# Fitting a minibinder to a DUF402 protein

How can a small protein cover a greasy patch while satisfying the charges around it? This site on a DUF402 domain-containing protein from Actinomycetes is mostly helical, with leucines, alanines and a tyrosine lying among acidic side chains.

Target sequence: MTAHAEAIHPPKTETFDVTNRTNTDPKGIAREVEEYRVEPFGLYLARPAPGRAQFHYLESWLLPGLGLRLTDFWFRPGHERDQDFYLDVVSVERDGGTWRTTDWYLDLVVREGERVEVVDTDELLAAAAAGLLAPAEAERALEITYATVEGLAAHGYRVDRWLSTHDIHLTWRRR

Starting binder: MSEKEKEAEVRLEIAIKSKNPKMILKAAKFFLRLAAESKDPKEKKRFLKAARILLKALEEEFKKERKKKQ

Computed backbone of the complex, before any changes:
Amino acid sequence: MTAHAEAIHPPKTETFDVTNRTNTDPKGIAREVEEYRVEPFGLYLARPAPGRAQFHYLESWLLPGLGLRLTDFWFRPGHERDQDFYLDVVSVERDGGTWRTTDWYLDLVVREGERVEVVDTDELLAAAAAGLLAPAEAERALEITYATVEGLAAHGYRVDRWLSTHDIHLTWRRR
Amino acid sequence: MSEKEKEAEVRLEIAIKSKNPKMILKAAKFFLRLAAESKDPKEKKRFLKAARILLKALEEEFKKERKKKQ
């Protein structure tokens, strides 16, 4: 048991309604999405982030086959961080024009060409201990995380080079 | 120390000494499964601690590989 066991929430979910152009966050707040693009390998979204102190816009790719959500946060002046991409380890379910992610606690921070950092492994372990994740889900989250670390390391920590080995080619508004 | 606990310590040591990321990850998943299956809170805590040690060792192996390549 860790000191954080009582603070661990159930896995957070988000909903992505392509038809109605909304993204509903874990608190149930619907945000308007400026652009969705559906590809065979995943889902792109671009939207404002109103009410956030550190960033004002985001672009994400949901990649179900890799178990990841890749996000480029557009930081406000003075809030820049030493990161290029934020990666959430997720499961992705799709029902028609609605996609849903379940966040499996682990995240990765990528600095292009330099490094990847895994964060929140203690949260994953605490959630598994509390029964908030099934054993198979926790094992899958670890597999996704460290396959991602290995893949990035093998390709100079360049996301585009790594994803090319999966025949995935992402486009971004700001990249 | 029980036979199960002795076997667990050996598996932990072998994985760490291997310095092989795939073997370390496999061991971490093994301990995670043991913790999930354990009904004894103290045993569960020990297996989770082993998983944490292995995941930290895994991250250190990736840092060493990155440093040597640079």

All structures and outcomes here come from computer prediction, with nothing measured in an assay. The binder has 70 residues, so higher residue numbers always belong to the target. Each mutant is made from, and compared with, the incumbent, meaning the best design so far.

## The helical face and its acidic border

Q: What do K29Y and L48H do to predicted affinity?

A: They lower it sharply, leaving no reliable pose. In the incumbent, Lys29 on helix 2 forms a salt bridge with Glu143, and Leu48 on helix 3 rests on Ala129. Tyrosine lacks the charge and histidine is more polar than leucine, so either swap could be responsible.

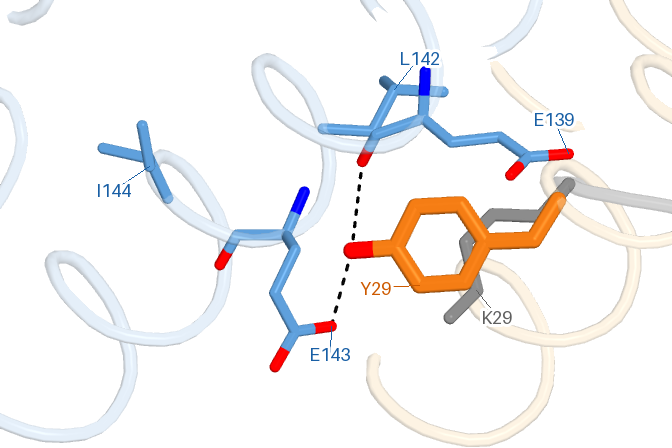
K29Y near the target's Glu139, Leu142 and Glu143, with the old side chain gray, the new one orange and target residues blue. Each close-up shows one of several predicted models, with close polar atoms joined by dashes; the text goes by what most predictions agree on, which may be fewer bonds.

Q: True or false: the L55N, L58Q, E59M mutant is predicted to bind less tightly than the incumbent.

A: True, by far, and its placement is uncertain. All three helix 3 positions touch Tyr146, with Leu55 also reaching Leu125 and Leu142. The amides probably suit this oily surface poorly, and methionine cannot reproduce Glu59's hydrogen bond to the tyrosine.

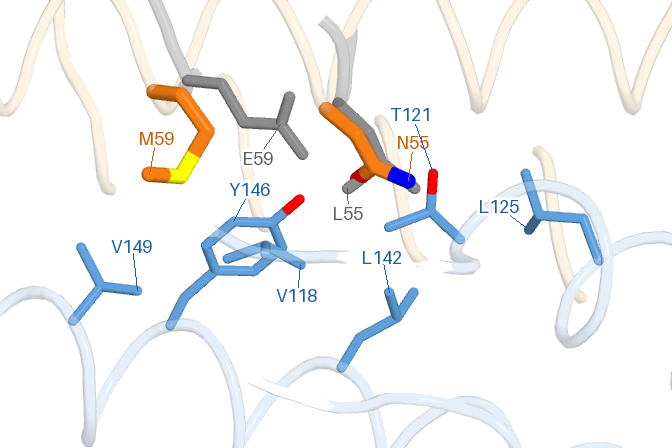
L55N and E59M beside the target's Leu125, Leu142 and Tyr146.

Q: Do K22Q and K29R weaken the modelled interaction?

A: Yes, greatly, and no convincing complex emerges. Lys22 only grazes Glu150, and arginine keeps the charge that Lys29 offers Glu143. The old contacts do not readily explain this loss.

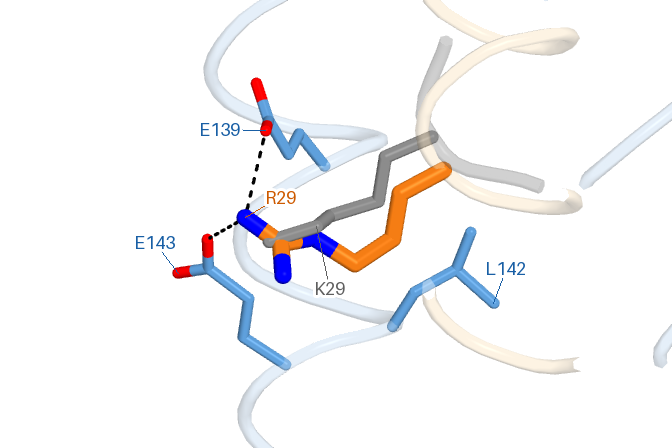
K29R near the target's Glu139, Leu142 and Glu143.

Q: Up, down or flat: predicted binding after R33M and L55M?

A: Far down, with no dependable pose. Arg33 on helix 2 lies against Pro135 and pairs with Glu139. Losing that charge seems the likelier problem, since position 55 stays hydrophobic, but the swaps are not separated.

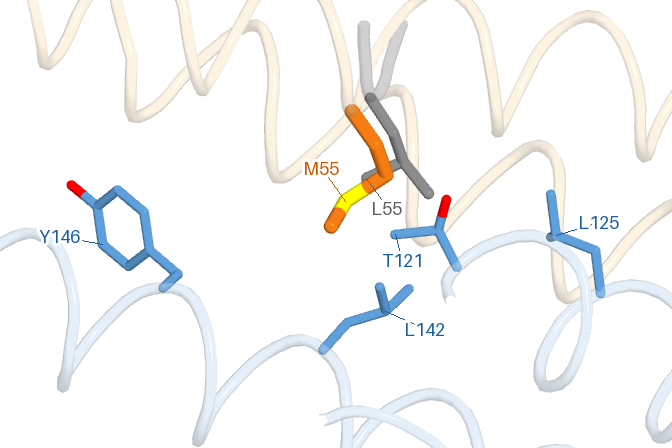
L55M among the target's Thr121, Leu125, Leu142 and Tyr146.

Q: How do K29L and E59R affect computed affinity?

A: It falls steeply, and the docking becomes unreliable. Leucine cannot form the salt bridge to Glu143, while arginine puts a longer side chain of opposite charge where Glu59 bonds to Tyr146.

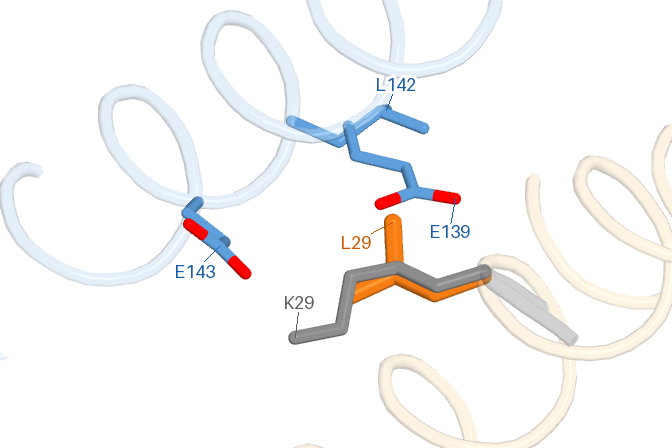
K29L facing the target's Glu139, Leu142 and Glu143.

## Tyr146 and its surroundings

Q: True or false: L25R, L32Y and L58D give weaker predicted binding.

A: True, much weaker, without a trustworthy pose. Leu25 and Leu58 approach Tyr146 from helices 2 and 3, and charges there may be costly to bury. Tyrosine also adds bulk where Leu32 meets the small Ala138.

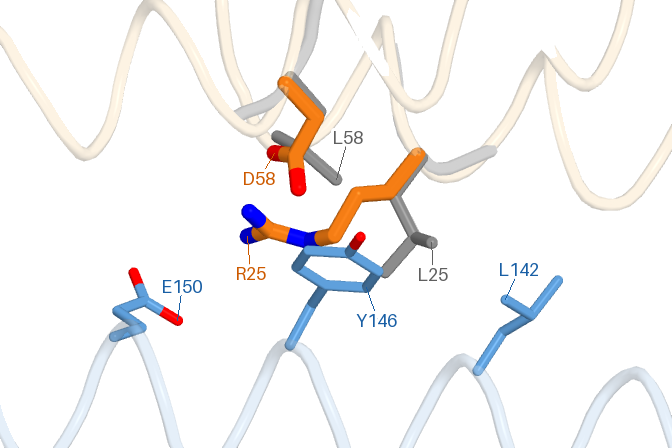
L25R and L58D, laid onto the earlier design's pose, near the target's Leu142, Tyr146 and Glu150.

Q: Do A51T, L55G and F62H loosen the predicted complex?

A: Yes, severely, and its geometry is unresolved. Ala51 just brushes Leu125, but Phe62 covers Tyr146, Val149 and Glu150. Histidine offers a less greasy ring, while glycine removes Leu55's packing and may destabilize helix 3.

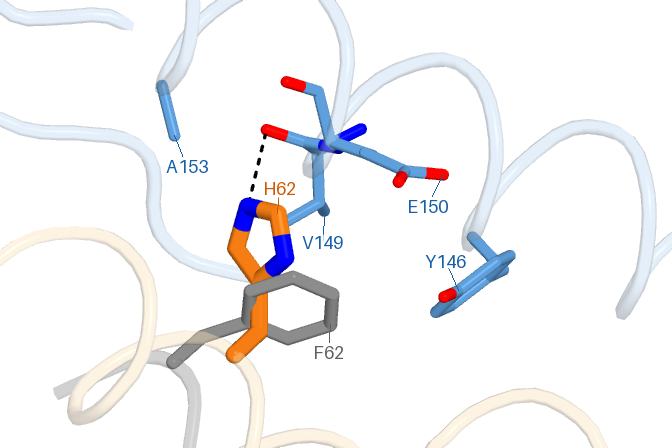
F62H beside the target's Tyr146, Val149 and Glu150.

Q: Up, down or flat: modelled binding after L32Q, L58M and E59A?

A: Well down, with no credible placement. Glutamine brings a polar group to Ala138, methionine alters the fit against Tyr146, and alanine removes Glu59's hydrogen bond. Their shares of the loss are unknown.

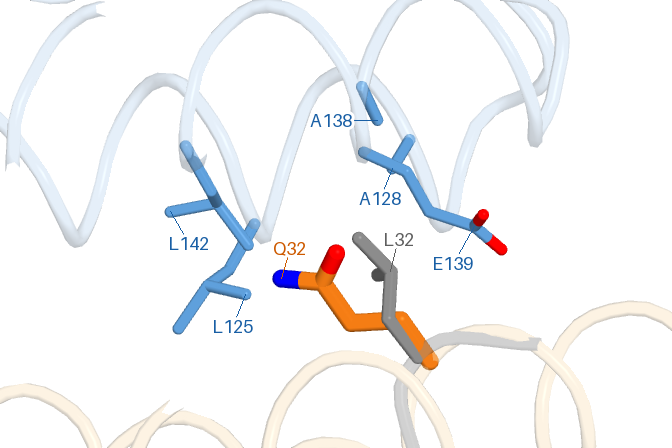
L32Q, laid onto the earlier design's pose, near the target's Leu125, Ala138 and Leu142.

Q: What do K44I and E59N do to expected affinity?

A: They cut it heavily, and the pose is in doubt. Lys44 on helix 3 hardly reaches Ala129, so suspicion leans toward asparagine, which may be too short to replace Glu59 at Tyr146.

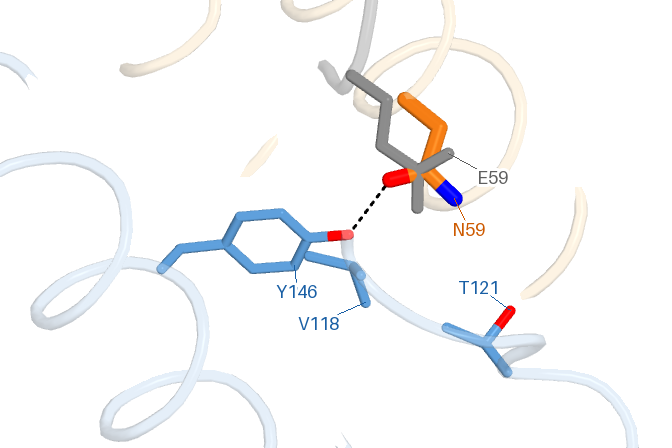
E59N near the target's Val118, Thr121 and Tyr146.

Q: True or false: the E59Y, R66L mutant is predicted to bind less tightly.

A: True, far less, again without a settled pose. A bulky ring replaces Glu59, and leucine replaces the arginine lying against Arg115 and Tyr157. Such varied swaps all unsettling the complex suggests that the starting interface is marginal, which limits what each loss says about one residue.

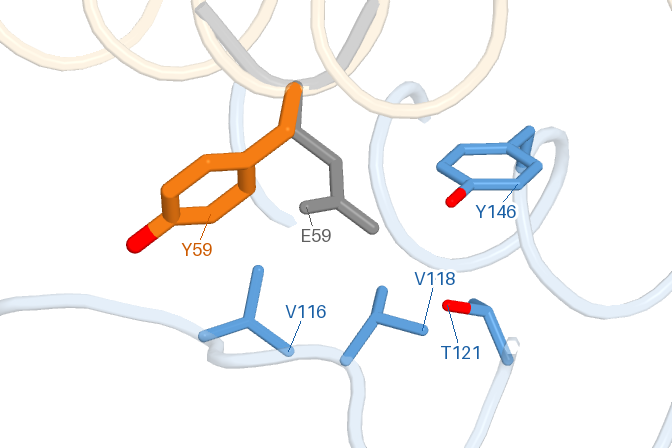
E59Y, laid onto the earlier design's pose, near the target's Val118, Thr121 and Tyr146.

## From the Pro135 end to the opposite edge

Q: Do A36M and K63I weaken the computed interaction?

A: No, it tightens greatly, and this mutant becomes the incumbent. Ala36 on helix 2 touches only Pro135, whereas methionine also reaches Ala128, and Leu32 shifts from Ala138 to Leu125. Position 63 makes no lasting contact before or after. Extra nonpolar coverage by Met36 is the plausible cause, though it is not tested alone.

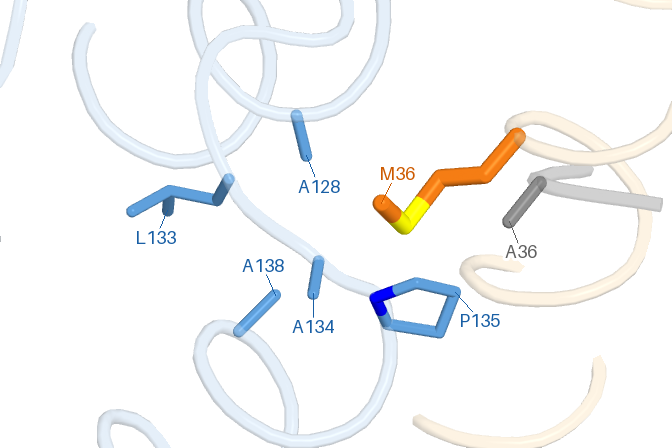
A36M beside the target's Ala128, Ala134 and Pro135.

Q: Up, down or flat: predicted binding after I14E and L58T?

A: Up, and both swaps carry forward. Position 14 on helix 1 stays off the interface, while the smaller Thr58 still rests on Tyr146. The binder seems to reseat itself: Lys22 pairs with Glu150, Leu55's backbone hydrogen-bonds to Tyr146, and Glu59 leaves the tyrosine to bond with Val118's backbone.

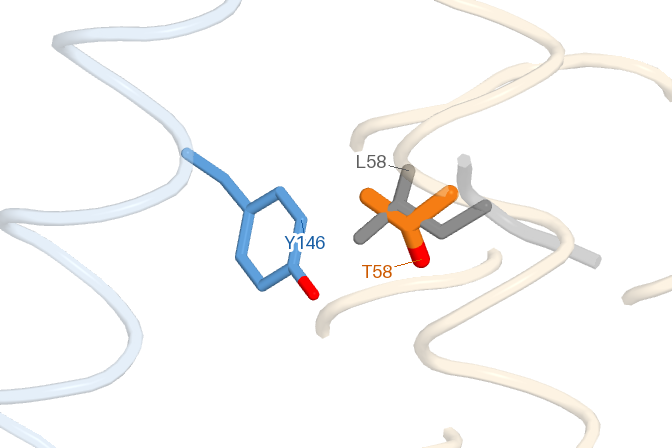
L58T against the target's Tyr146.

Q: What do L25F and R52K do to modelled affinity?

A: Nothing meaningful, so the incumbent stays. Phenylalanine extends position 25's reach from Tyr146 to Leu142 and Glu143, and Lys52 on helix 3 preserves the salt bridge to Asp122. Losses elsewhere may offset any gain, including Leu32 on Leu125 and a hydrogen bond from Lys44 to Ala129's backbone.

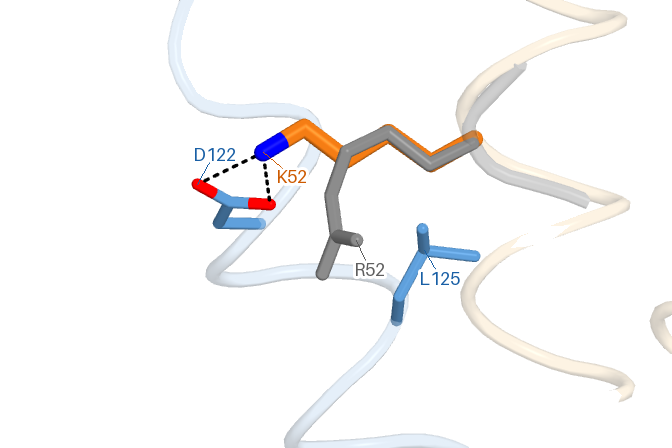
R52K near the target's Asp122 and Leu125.

## The hydrophobic center and its rim

Q: True or false: L25S and F62K reduce predicted affinity.

A: True, sharply. Serine loses Leu25's hold on Tyr146. Lys62 touches that ring and pairs with Glu150, but gives up Phe62's packing on Val149, and Arg66 loses a hydrogen bond to Ala153's backbone. A new salt bridge apparently cannot repay the lost hydrophobic cover.

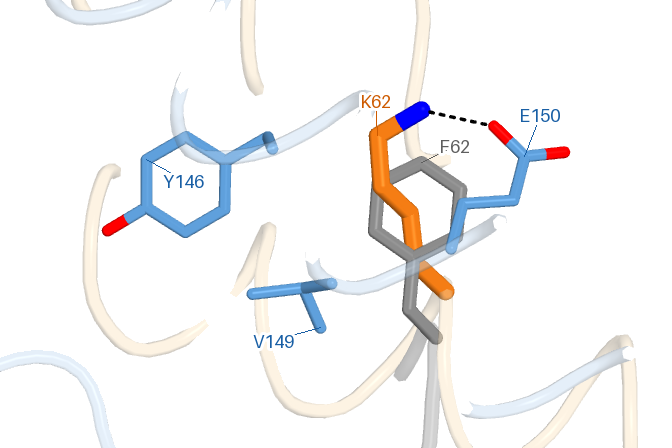
F62K beside the target's Tyr146, Val149 and Glu150.

Q: Do K44W, L48Y and E59A weaken the predicted interaction?

A: Yes, greatly. Trp44 loses touch with the target. Tyr48 bonds to Ala129's backbone in Lys44's stead, but trades Leu125 for Ala128, and Leu32 also leaves Leu125. Ala59 forfeits the bond to Val118. Both the exposed leucine and that missing bond probably matter.

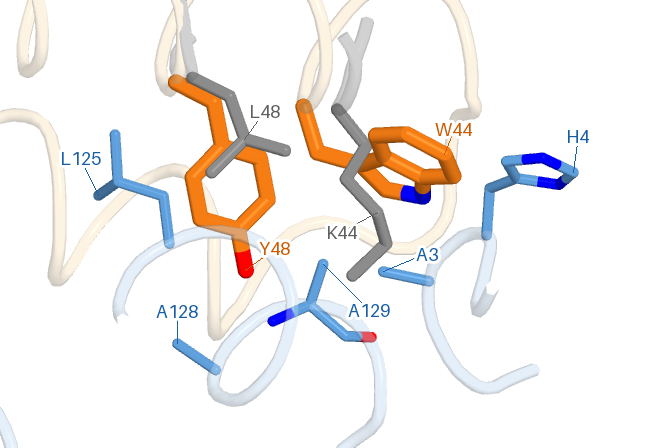
L48Y and K44W near the target's Leu125, Ala128 and Ala129.

Q: Up, down or flat: computed binding after L25M and E59R?

A: Down. Met25 keeps Tyr146 and adds Glu143, but Arg59 abandons Val118 for the backbone of Val116, and Lys44's bond to Ala129 disappears. Glutamate may simply fit this strand better: it accepts hydrogen bonds, whereas arginine donates them.

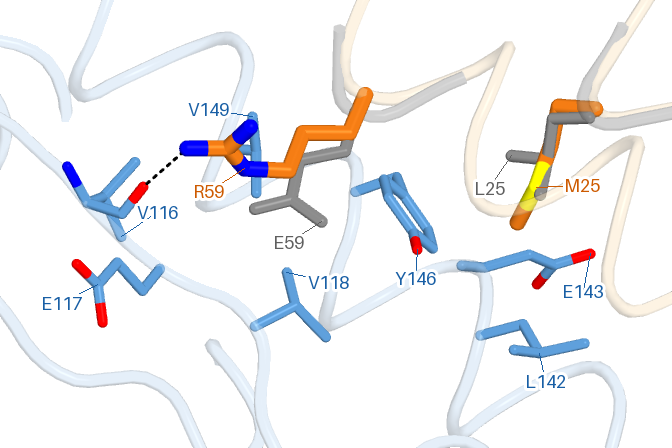
E59R and L25M near the target's Val116, Val118, Glu143 and Tyr146.

Q: What do L32V, L55M and R66A do to predicted affinity?

A: They raise it, giving a new incumbent. Flexible Met55 keeps leucine's contacts and adds Leu106 and Leu125, while Leu25 and Lys29 now reach Leu142. Val32 only skims the target, and Ala66 keeps Ala153 but sheds arginine's hydrogen bond and other packing. Better central filling may explain the gain, although L55M's earlier loss alongside R33M suggests that context matters.

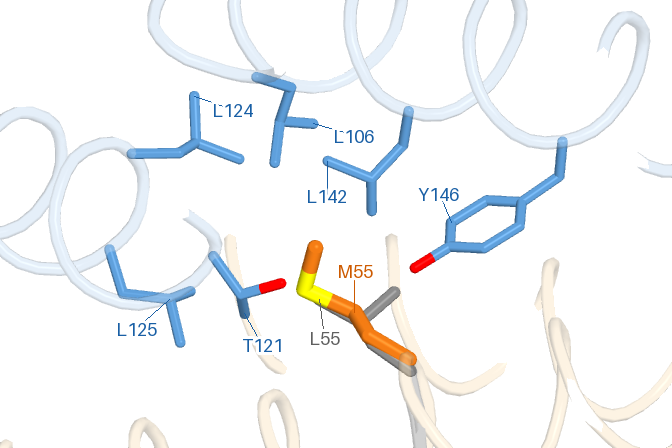
L55M among the target's Leu106, Leu125, Leu142 and Tyr146.

Q: True or false: the K22F, R52S mutant is predicted to bind less tightly than the incumbent.

A: False; it is roughly equal and is not kept. The salt bridges to Glu150 and Asp122 both vanish, so neither appears essential. Phe22 lies against Glu150 instead, Ser52 grazes Leu125, and a new Lys29 bridge to Glu139 may compensate.

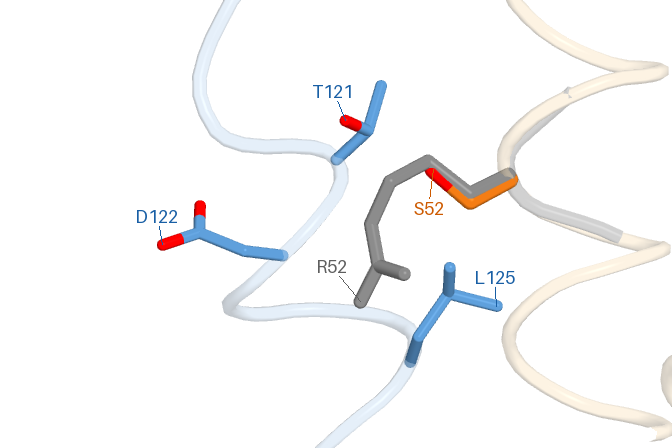
R52S near the target's Thr121, Asp122 and Leu125.

## What the target wants

The best design carries I14E, L32V, A36M, L55M, L58T, K63I and R66A. It has a confidently modelled interface and is predicted to bind far better than the start.

Final binder: MSEKEKEAEVRLEEAIKSKNPKMILKAAKFFVRLAMESKDPKEKKRFLKAARILMKATEEEFIKEAKKKQ

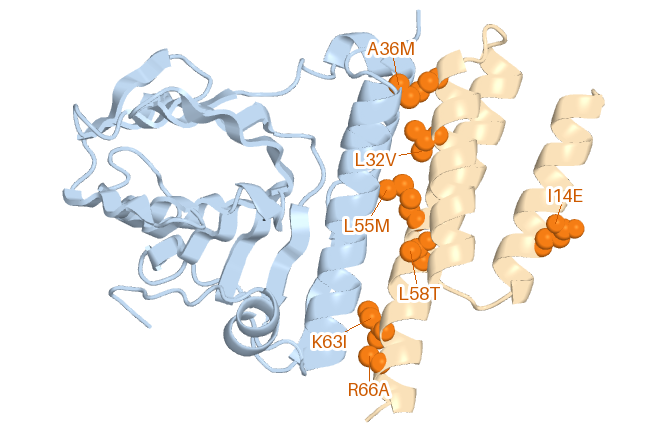
The whole final complex, with the target pale blue, the binder pale orange and side chains that differ from the start as orange spheres.

Since swaps always come in groups, each positional preference is an inference. The predictions favor hydrophobic cover over the target's Leu125, Leu142 and Tyr146, supplied by the binder's Leu25, Leu48, Met55 and Phe62. Met36 extends that cover to Ala128 and Pro135. Smaller side chains can serve at binder positions 32, 58 and 66.

Around this center, the predictions favor Lys29 and Arg33 facing Glu143 and Glu139, and Glu59 at the backbone of Val118. Every mutant replacing one of these three fares worse, while the charges at 22 and 52 look more negotiable. Avoid polar or charged side chains at 25 and 62, glycine or asparagine at 55, polar rings at 48, and trading central packing for a salt bridge.